Target, a putative transcriptional regulator from Enterobacteriaceae: MYLDTSNVQSLKEKLLLCAVNEFAEYGYEGARVDNIVKAAGCSKQTVYHHFGNKENLFIEVLEYTWNDIRQKEKALDFSDLPPQKAIEKIIDFTWDYYIANPWFLKIVHSENQSKGVHYAKSQVS

Starting nanobody (VHH): QLQLVESGGGLVQAGGSMRLSCAASRNIDDFFVGWHRQAPGKQRELVAKIFGGIITYADSVKGRFTISRDNTKNTVYLQMNSLKVEDTAVYYCAAVDDSGYLLYWGQGTQVTVSS

Backbone model:
């Protein structure tokens, strides 16, 4: 399990985080909606109500994945940094993020194996 | 794919020195590479990292530890000087292939610093 889902208030958000864990572990093809609903404590009908199908759920996971790193990158302070030091700070952040969030790498790696088909349908560009 | 094998750990007295090696099974010139450590009951923490010509150290090891690499041997080193009891941990080599989005860890090597 990569993300803690125990304190999430929204069922839709809980489903999304459970989906992140499932897709990170098994990739798009290996992930099972049955495992996601079991982890979230709901039915397949609830997943299809919120997300439509497995592919749309994965697209939401991709959007969540890229937004997570972008929001954390936005919090970086570049004040009074020359350009070379700003680049070094982004590189340091990226490494720290990858180490702290191995689920990110697994999900993006999985989408690379599909040649970006799901990313092309994503709102994240 | 890629295997990372750490070596060089063991028992050392406080104030002593030790050199760790991380041997990669293939070329890692373009990878992020680093050392992390995990003390008993603690979370794994960064020690040092290297990418291109950029090197970063954790504050707790600055001035005592040096990361370096020999790309002809696909090996990354951690020279540890002025060792302290609090440096006792399992030390792990990590590498990230940013182009393929793959993270690799070694099995770890134990470093024990006795007072």
């Amino acid at each position: 399990m990569y993300l803690d889902t125990s304190n999430v208030q929204s069922l839709k958000e809980k489903l999304l985080l459970c989906a992140v864990n499932e897709f990170a572990e098994y990739g798009y093809e290996g992930a099972r909606v049955d495992n996601i609903v079991k982890a979230a404590g709901c039915s397949k009908q609830t997943v299809y109500h919120h997300f439509g199908n497995k592919e749309n759920l994965f697209i939401e996971v991709l959007e969540y994945t890229w937004n997570d790193i972008r929001q954390k990158e936005k919090a970086l302070d570049f004040s009074d940094l020359p350009p070379q030091k700003a680049i070094e700070k982004i590189i340091d952040f990226t490494w720290d993020y990858y180490i702290a969030n191995p689920w990110f790498l697994k999900i993006v790696h999985s989408e690379n194996q599909s040649k970006g088909v799901h990313y092309a349908k994503s709102q994240v560009s | 794919q890629l295997q990372l094998v750490e070596s060089g750990g063991g028992l050392v007295q406080a104030g002593g020195s030790m050199r760790l090696s991380c041997a990669a099974s293939r070329n890692i010139d373009d990878f992020f590479v680093g050392w992390h450590r995990q003390a008993p009951g603690k979370q794994r923490e960064l020690v040092a990292k290297i990418f291109g010509g950029i090197i970063t150290y954790a504050d707790s090891v600055k001035g005592r530890f040096t990361i370096s690499r020999d790309n002809t041997k696909n090996t990354v080193y951690l020279q540890m000087n002025s060792l302290k009891v609090e440096d006792t941990a399992v030390y792990y080599c990590a590498a990230v292939d940013d182009s393929g989005y793959l993270l690799y860890w070694g099995q770890g090597t134990q470093v024990t610093v006795s007072s």

The site was a helical surface of the target. Ile91, Trp95, Tyr98 and Ile99 formed its hydrophobic middle, with acidic Glu88 and Asp92 on one side and Trp66, Leu105, Val108 and His109 on the other. The nanobody's CDR2 faced the acidic side, while CDR3 reached from the middle to His109.

All structures here were modeled, so read every effect on binding as a prediction rather than a measurement. Numbering is sequential along each chain and follows no antibody scheme.

## Mutant 1

The edits p.Leu102Gln/p.Leu103Phe replaced two CDR3 leucines that rested on target His109 and Ile99, respectively. The mutant scored far below the start, which remained the working design. No reliable pose emerged. Added polarity at 102 or bulk at 103 could have been responsible.

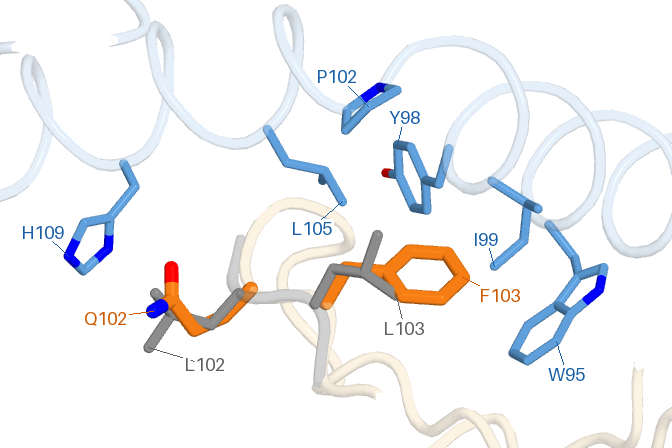
Edits p.Leu102Gln/p.Leu103Phe overlaid on the earlier pose near target Ile99 and His109, with old side chains gray, new ones orange and target residues blue. Throughout, dashed lines are the polar contacts of just the one model drawn; the text goes by what most predictions agree on, which may be fewer bonds.

## Mutant 2

In CDR1, p.Phe32Tyr added a hydroxyl to a ring lying against target Ile91 and Trp95. Predicted binding was far weaker, and the nanobody could not be placed with confidence. That hydrophobic patch may have offered the hydroxyl neither room nor a hydrogen-bond partner.

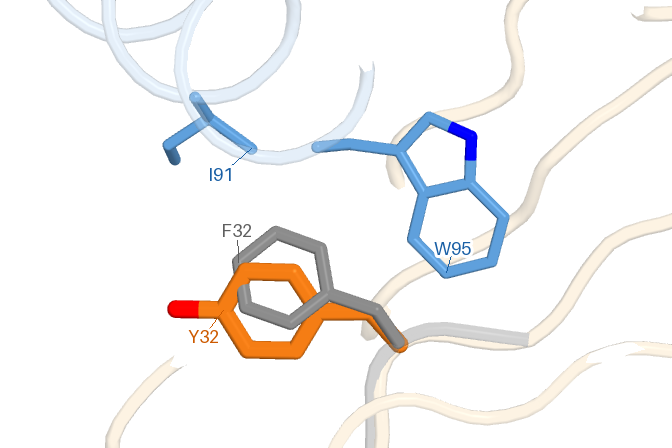
Edit p.Phe32Tyr on the earlier pose, beside target Ile91 and Trp95.

## Mutant 3

Two positive charges entered CDR2 with p.Ile54Lys/p.Thr56Arg. Ile54 had touched target Glu88 and Ile91, and Thr56 had hydrogen-bonded to target Asp92. The pair underperformed badly in silico and gave no dependable pose. Opposite charge alone apparently could not replace the fit of the shorter, branched side chains.

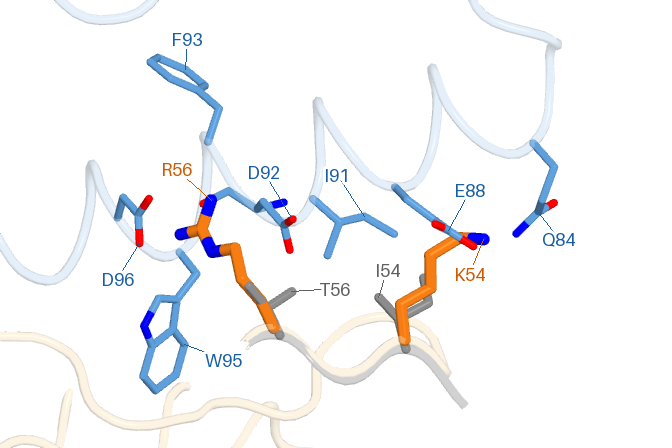
Edits p.Ile54Lys/p.Thr56Arg on the earlier pose, near target Glu88, Ile91 and Asp92.

## Mutant 4

With p.Ile54Tyr/p.Ala94Trp, aromatics replaced the isoleucine on target Glu88 and Ile91 and a CDR3 alanine that grazed target Trp95. This was expected to be a much weaker binder. Its placement was uncertain, and either ring might have crowded the interface.

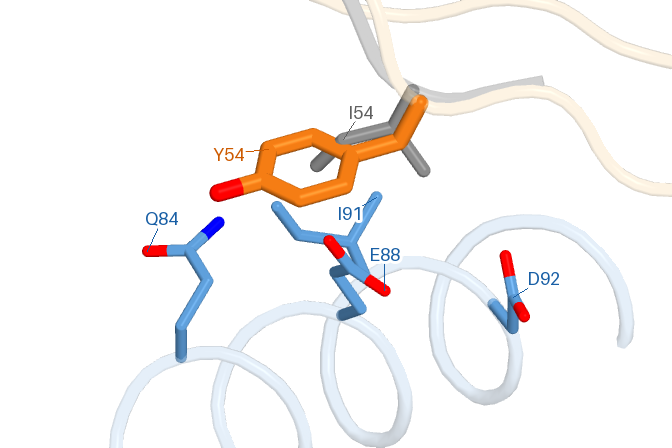
Edit p.Ile54Tyr on the earlier pose, near target Glu88 and Ile91.

## Mutant 5

Next came p.Gly34Val/p.Tyr101Trp. Gly34 in CDR1 had only brushed target Trp95, whereas Tyr101 in CDR3 had nestled among target Trp66, Leu105, Val108 and His109. The mutant scored far below the working design, with no trustworthy complex. Both residues grew, so a steric clash at either was plausible.

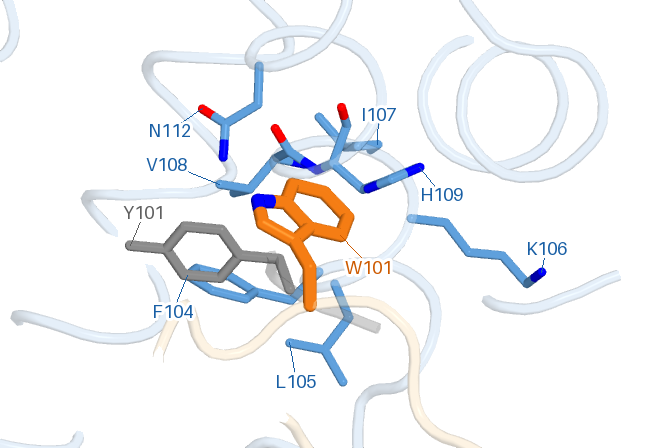
Edit p.Tyr101Trp on the earlier pose, among target Leu105, Val108 and His109.

## Mutant 6

At the same positions, p.Gly34Lys/p.Tyr101Ala put a long, charged side chain near target Trp95 and removed the ring from the target's Trp66 patch. It was predicted to bind much more weakly, and its pose was unresolved. Burying a charge and losing aromatic packing could each have been costly.

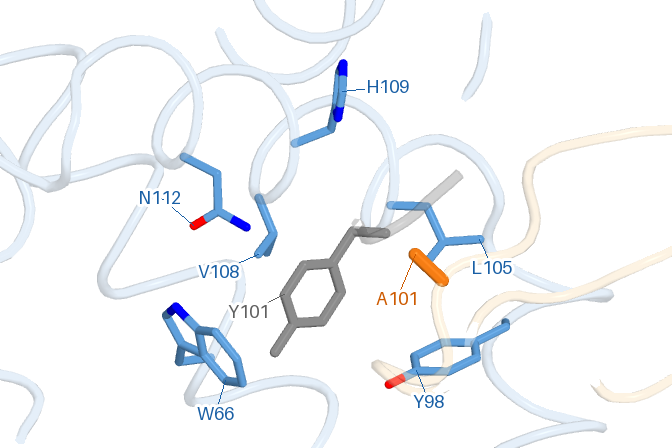
Edit p.Tyr101Ala on the earlier pose, with target Trp66, Leu105 and His109.

## Mutant 7

In p.Gly34Val/p.Tyr101Pro, valine again replaced the glycine beside target Trp95, and proline replaced the tyrosine on target Leu105 and its neighbors. This combination heavily underperformed in silico, without a convincing pose. Proline may have distorted CDR3 as well as removing the ring, though the valine could also have been at fault.

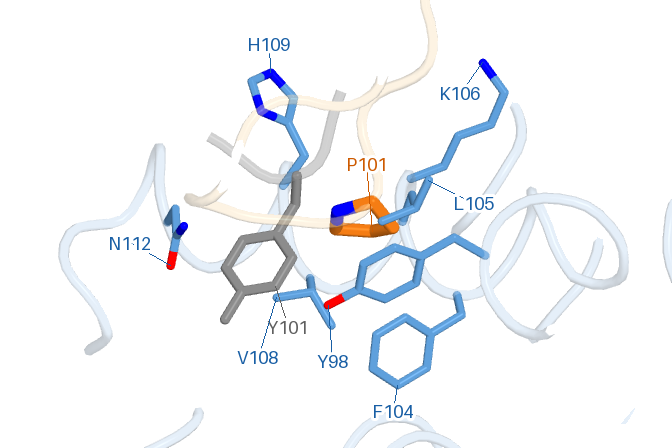
Edit p.Tyr101Pro on the earlier pose, near target Leu105, Val108 and His109.

## Mutant 8

The single edit p.Val96Leu lengthened a CDR3 residue that sat against target Trp95 and Tyr98. It scored about level with the working design and was not kept. Leucine held both contacts and also reached target Leu105, so an additional contact did not by itself improve the prediction.

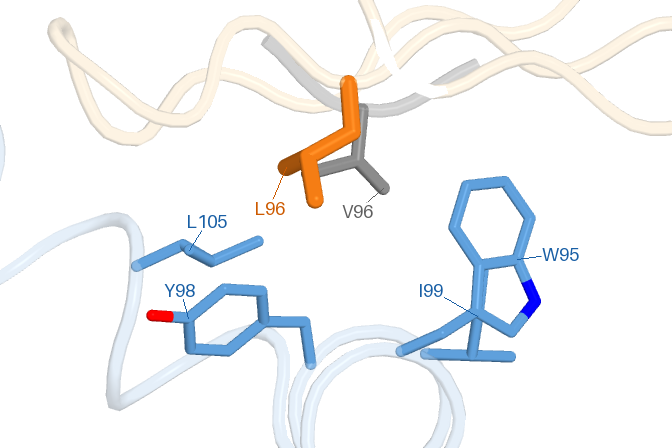
Edit p.Val96Leu with target Trp95, Tyr98, Ile99 and Leu105.

## Mutant 9

The edits p.Gly34Thr/p.Leu102Val put beta-branched residues where glycine had skimmed target Trp95 and leucine had leaned on target His109. Much weaker binding was predicted, and no clear binding mode appeared. Threonine might have been too large for position 34, or valine too short for 102.

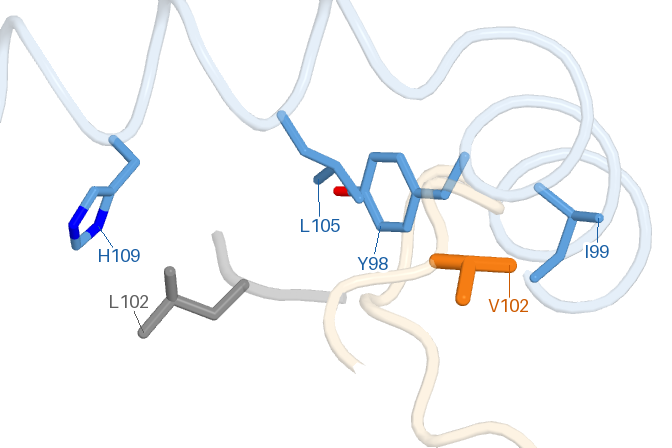
Edit p.Leu102Val on the earlier pose, near target Leu105 and His109.

## Mutant 10

With p.Val96Ile, the valine on target Trp95 and Tyr98 gained a carbon while keeping its beta branch. The mutant scored above the start and became the working design. Ile96 retained both contacts and added target Ile99. Since leucine is the same size and made no clear difference, the benefit probably came from shape, with the extra carbon directed toward Ile99.

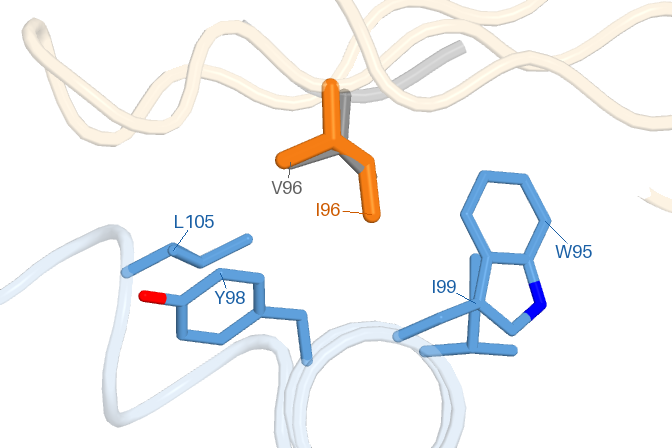
Edit p.Val96Ile with target Trp95, Tyr98, Ile99 and Leu105.

## Mutant 11

The pair p.Gly53Asp/p.Asp98Leu changed a CDR2 glycine with no lasting target contact and a CDR3 aspartate that both touched and hydrogen-bonded to target Tyr98. It was predicted to bind more tightly, and both edits were carried forward.

Binder Leu98 lay against target Tyr98 without the hydrogen bond, while Asp53 still had no steady partner. Elsewhere, binder Leu46 reached target Trp95, and binder Tyr101 reached target Phe104. Leucine is cheaper to bury than a carboxylate, which may explain the gain, but neither edit was tested alone.

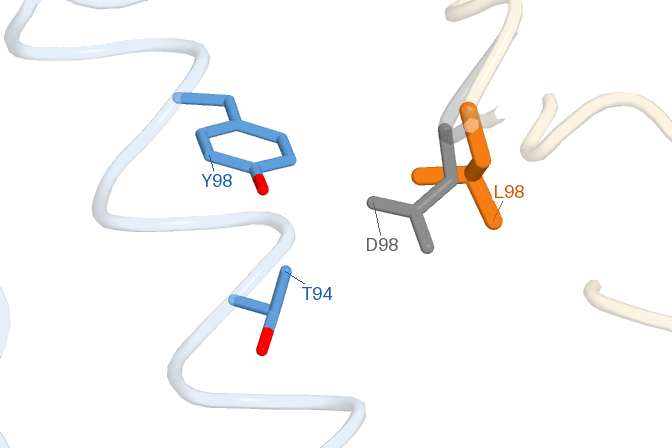
Edit p.Asp98Leu beside target Thr94 and Tyr98.

## Mutant 12

In CDR2, p.Lys49Phe replaced a lysine that formed salt bridges with target Asp92 and Asp96, hydrogen-bonded to the Asp92 backbone, and lay along Asp92 and Trp95. The mutant scored far below the working design and could not be positioned reliably. A rigid, neutral ring probably left the target's carboxylates without a counter-charge.

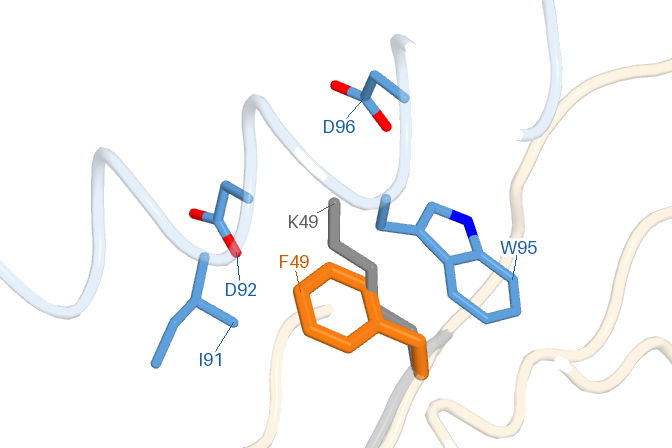
Edit p.Lys49Phe on the earlier pose, near target Asp92, Trp95 and Asp96.

## Mutant 13

Two rings were removed by p.Phe31Ser/p.Tyr101Ala. Phe31 in CDR1 had made no persistent target contact, while Tyr101 had touched target Trp66, Phe104, Leu105, Val108 and His109. The result was expected to be a far weaker binder.

Ala101 reached only target Val108 and His109. Binder Leu46 and Ala94 also lost their packing against target Trp95, as did binder Leu103 against target Leu105. The missing tyrosine was the likelier cause, although Phe31 might have supported its own loop.

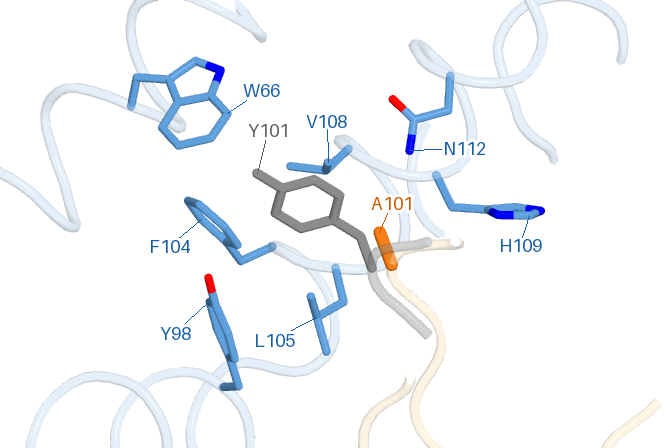
Edit p.Tyr101Ala with target Trp66, Phe104, Leu105, Val108 and His109.

## Mutant 14

The edits p.Phe32Tyr/p.Lys49Ile altered the ring on target Ile91 and Trp95 and the lysine paired with target Asp92 and Asp96. In silico, the mutant underperformed by a wide margin and lacked a credible pose. Tyr32 had already been damaging alone, so the isoleucine's share could not be judged.

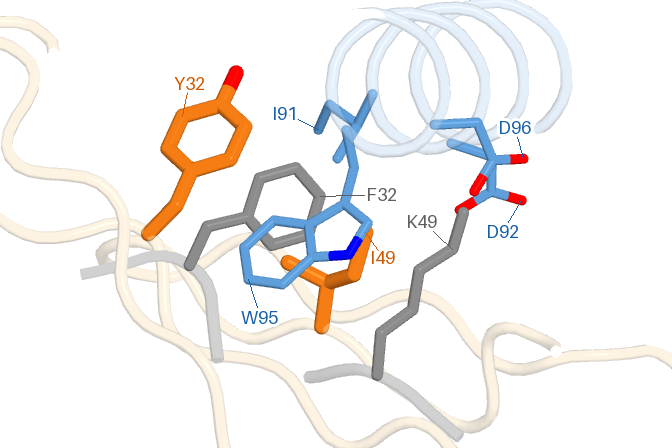
Edits p.Phe32Tyr/p.Lys49Ile with target Ile91, Asp92, Trp95 and Asp96.

## Mutant 15

In p.Gly34Arg/p.Tyr101Ser, arginine replaced the glycine at the edge of target Trp95, and serine replaced the ring seated between target Trp66 and His109. Predicted binding was again much weaker, with the pose left in doubt. Crowding at 34, lost packing at 101, or both could account for it.

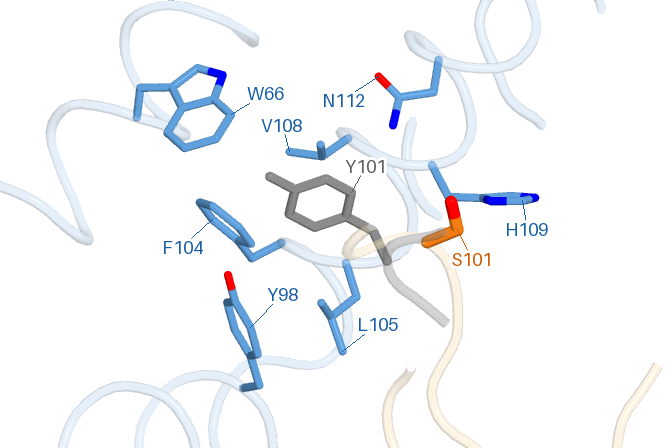
Edit p.Tyr101Ser on the earlier pose, among target Trp66, Phe104, Leu105 and His109.

## Mutant 16

The pair p.Phe32Met/p.Gly100Gln changed the ring on target Ile91 and Trp95 and a CDR3 glycine whose backbone hydrogen-bonded to target His109. It outperformed the working design in silico and took its place.

Both new residues kept those contacts, and binder Tyr101 gained target Tyr98. Binder Lys49 lost its hydrogen bond to the target Asp92 backbone and its salt bridge to Asp96, but stayed paired with Asp92. Flexible, nonpolar methionine may have fitted better, or glutamine may have restrained the loop. The contacts did not settle which.

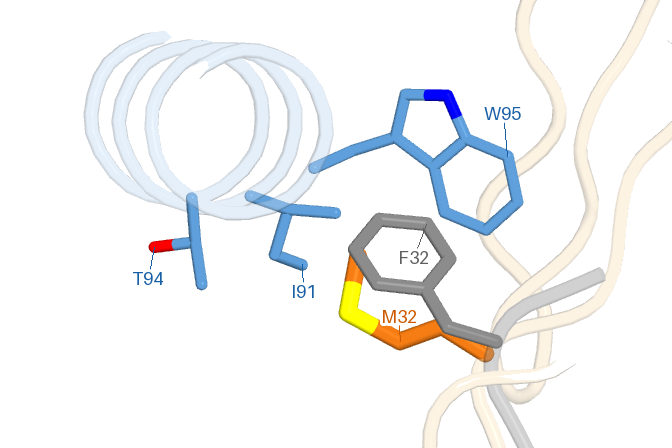
Edit p.Phe32Met beside target Ile91, Thr94 and Trp95.

## Mutant 17

With p.Met32Asn/p.Lys49Val, the residue on target Ile91 and Trp95 became polar, and the one on target Asp92 and Trp95 became short and neutral. The mutant scored far below the working design and was dropped.

Asn32 touched and hydrogen-bonded to target Trp95 but lost Ile91, while Val49 kept only Trp95. Binder Leu98 and Tyr101 both lost target Tyr98, and Tyr101 also lost Trp66. New contacts from binder Leu46, Thr56 and Tyr101 to target Asp92, Glu88 and Asn112, respectively, apparently could not offset the missing salt bridge and hydrophobic packing.

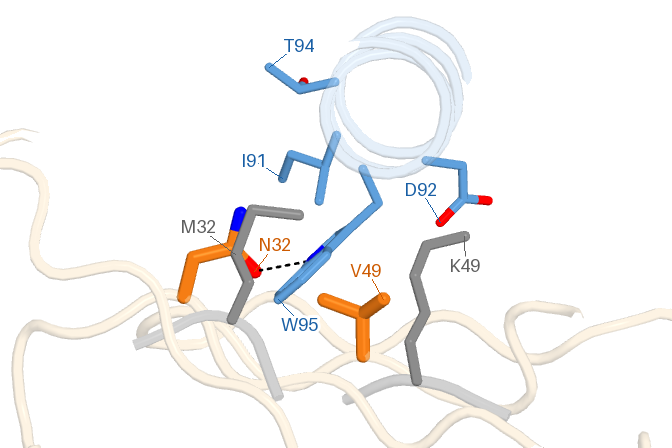
Edits p.Met32Asn/p.Lys49Val with target Ile91, Asp92 and Trp95.

## The design and its interface

The best design was mutant 16, which carried p.Phe32Met/p.Gly53Asp/p.Val96Ile/p.Asp98Leu/p.Gly100Gln and was predicted, with a confidently modeled interface, to bind far more tightly than the start.

Its sequence: QLQLVESGGGLVQAGGSMRLSCAASRNIDDFMVGWHRQAPGKQRELVAKIFGDIITYADSVKGRFTISRDNTKNTVYLQMNSLKVEDTAVYYCAAIDLSQYLLYWGQGTQVTVSS

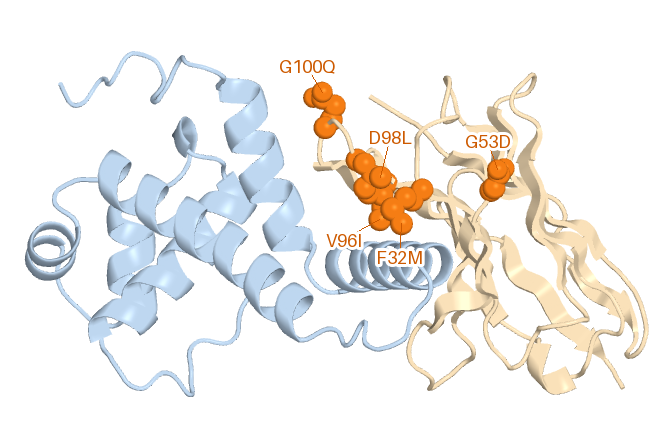
The whole complex, with the target pale blue, the binder pale orange and side chains that differ from the start as orange spheres.

The predictions favored close, largely nonpolar cover over target Ile91, Trp95, Tyr98 and Ile99. Binder Met32, Phe51, Ile54, Ala94, Ile96, Leu98 and Leu103 supplied it, helped by framework His36, Leu46 and Trp105. Isoleucine at 96 was the only gain isolated by a single edit, as the other retained edits arrived in pairs.

On the acidic side, the favored arrangement was binder Lys49 forming a salt bridge and Thr56 a hydrogen bond, both with target Asp92. On the opposite side, it was a tyrosine at binder 101 among target Trp66, Tyr98, Phe104, Leu105, Val108 and His109, with binder Leu102 and the backbone of residue 100 also holding His109.

The models argued most directly against tyrosine at binder 32 and phenylalanine at 49. Paired edits further suggested avoiding a small polar residue at 32, other nonpolar residues at 49, any of the tested replacements for Gly34 or Tyr101, long cations at 54 and 56, large rings at 54 and 94, and changes to the leucines at 102 and 103.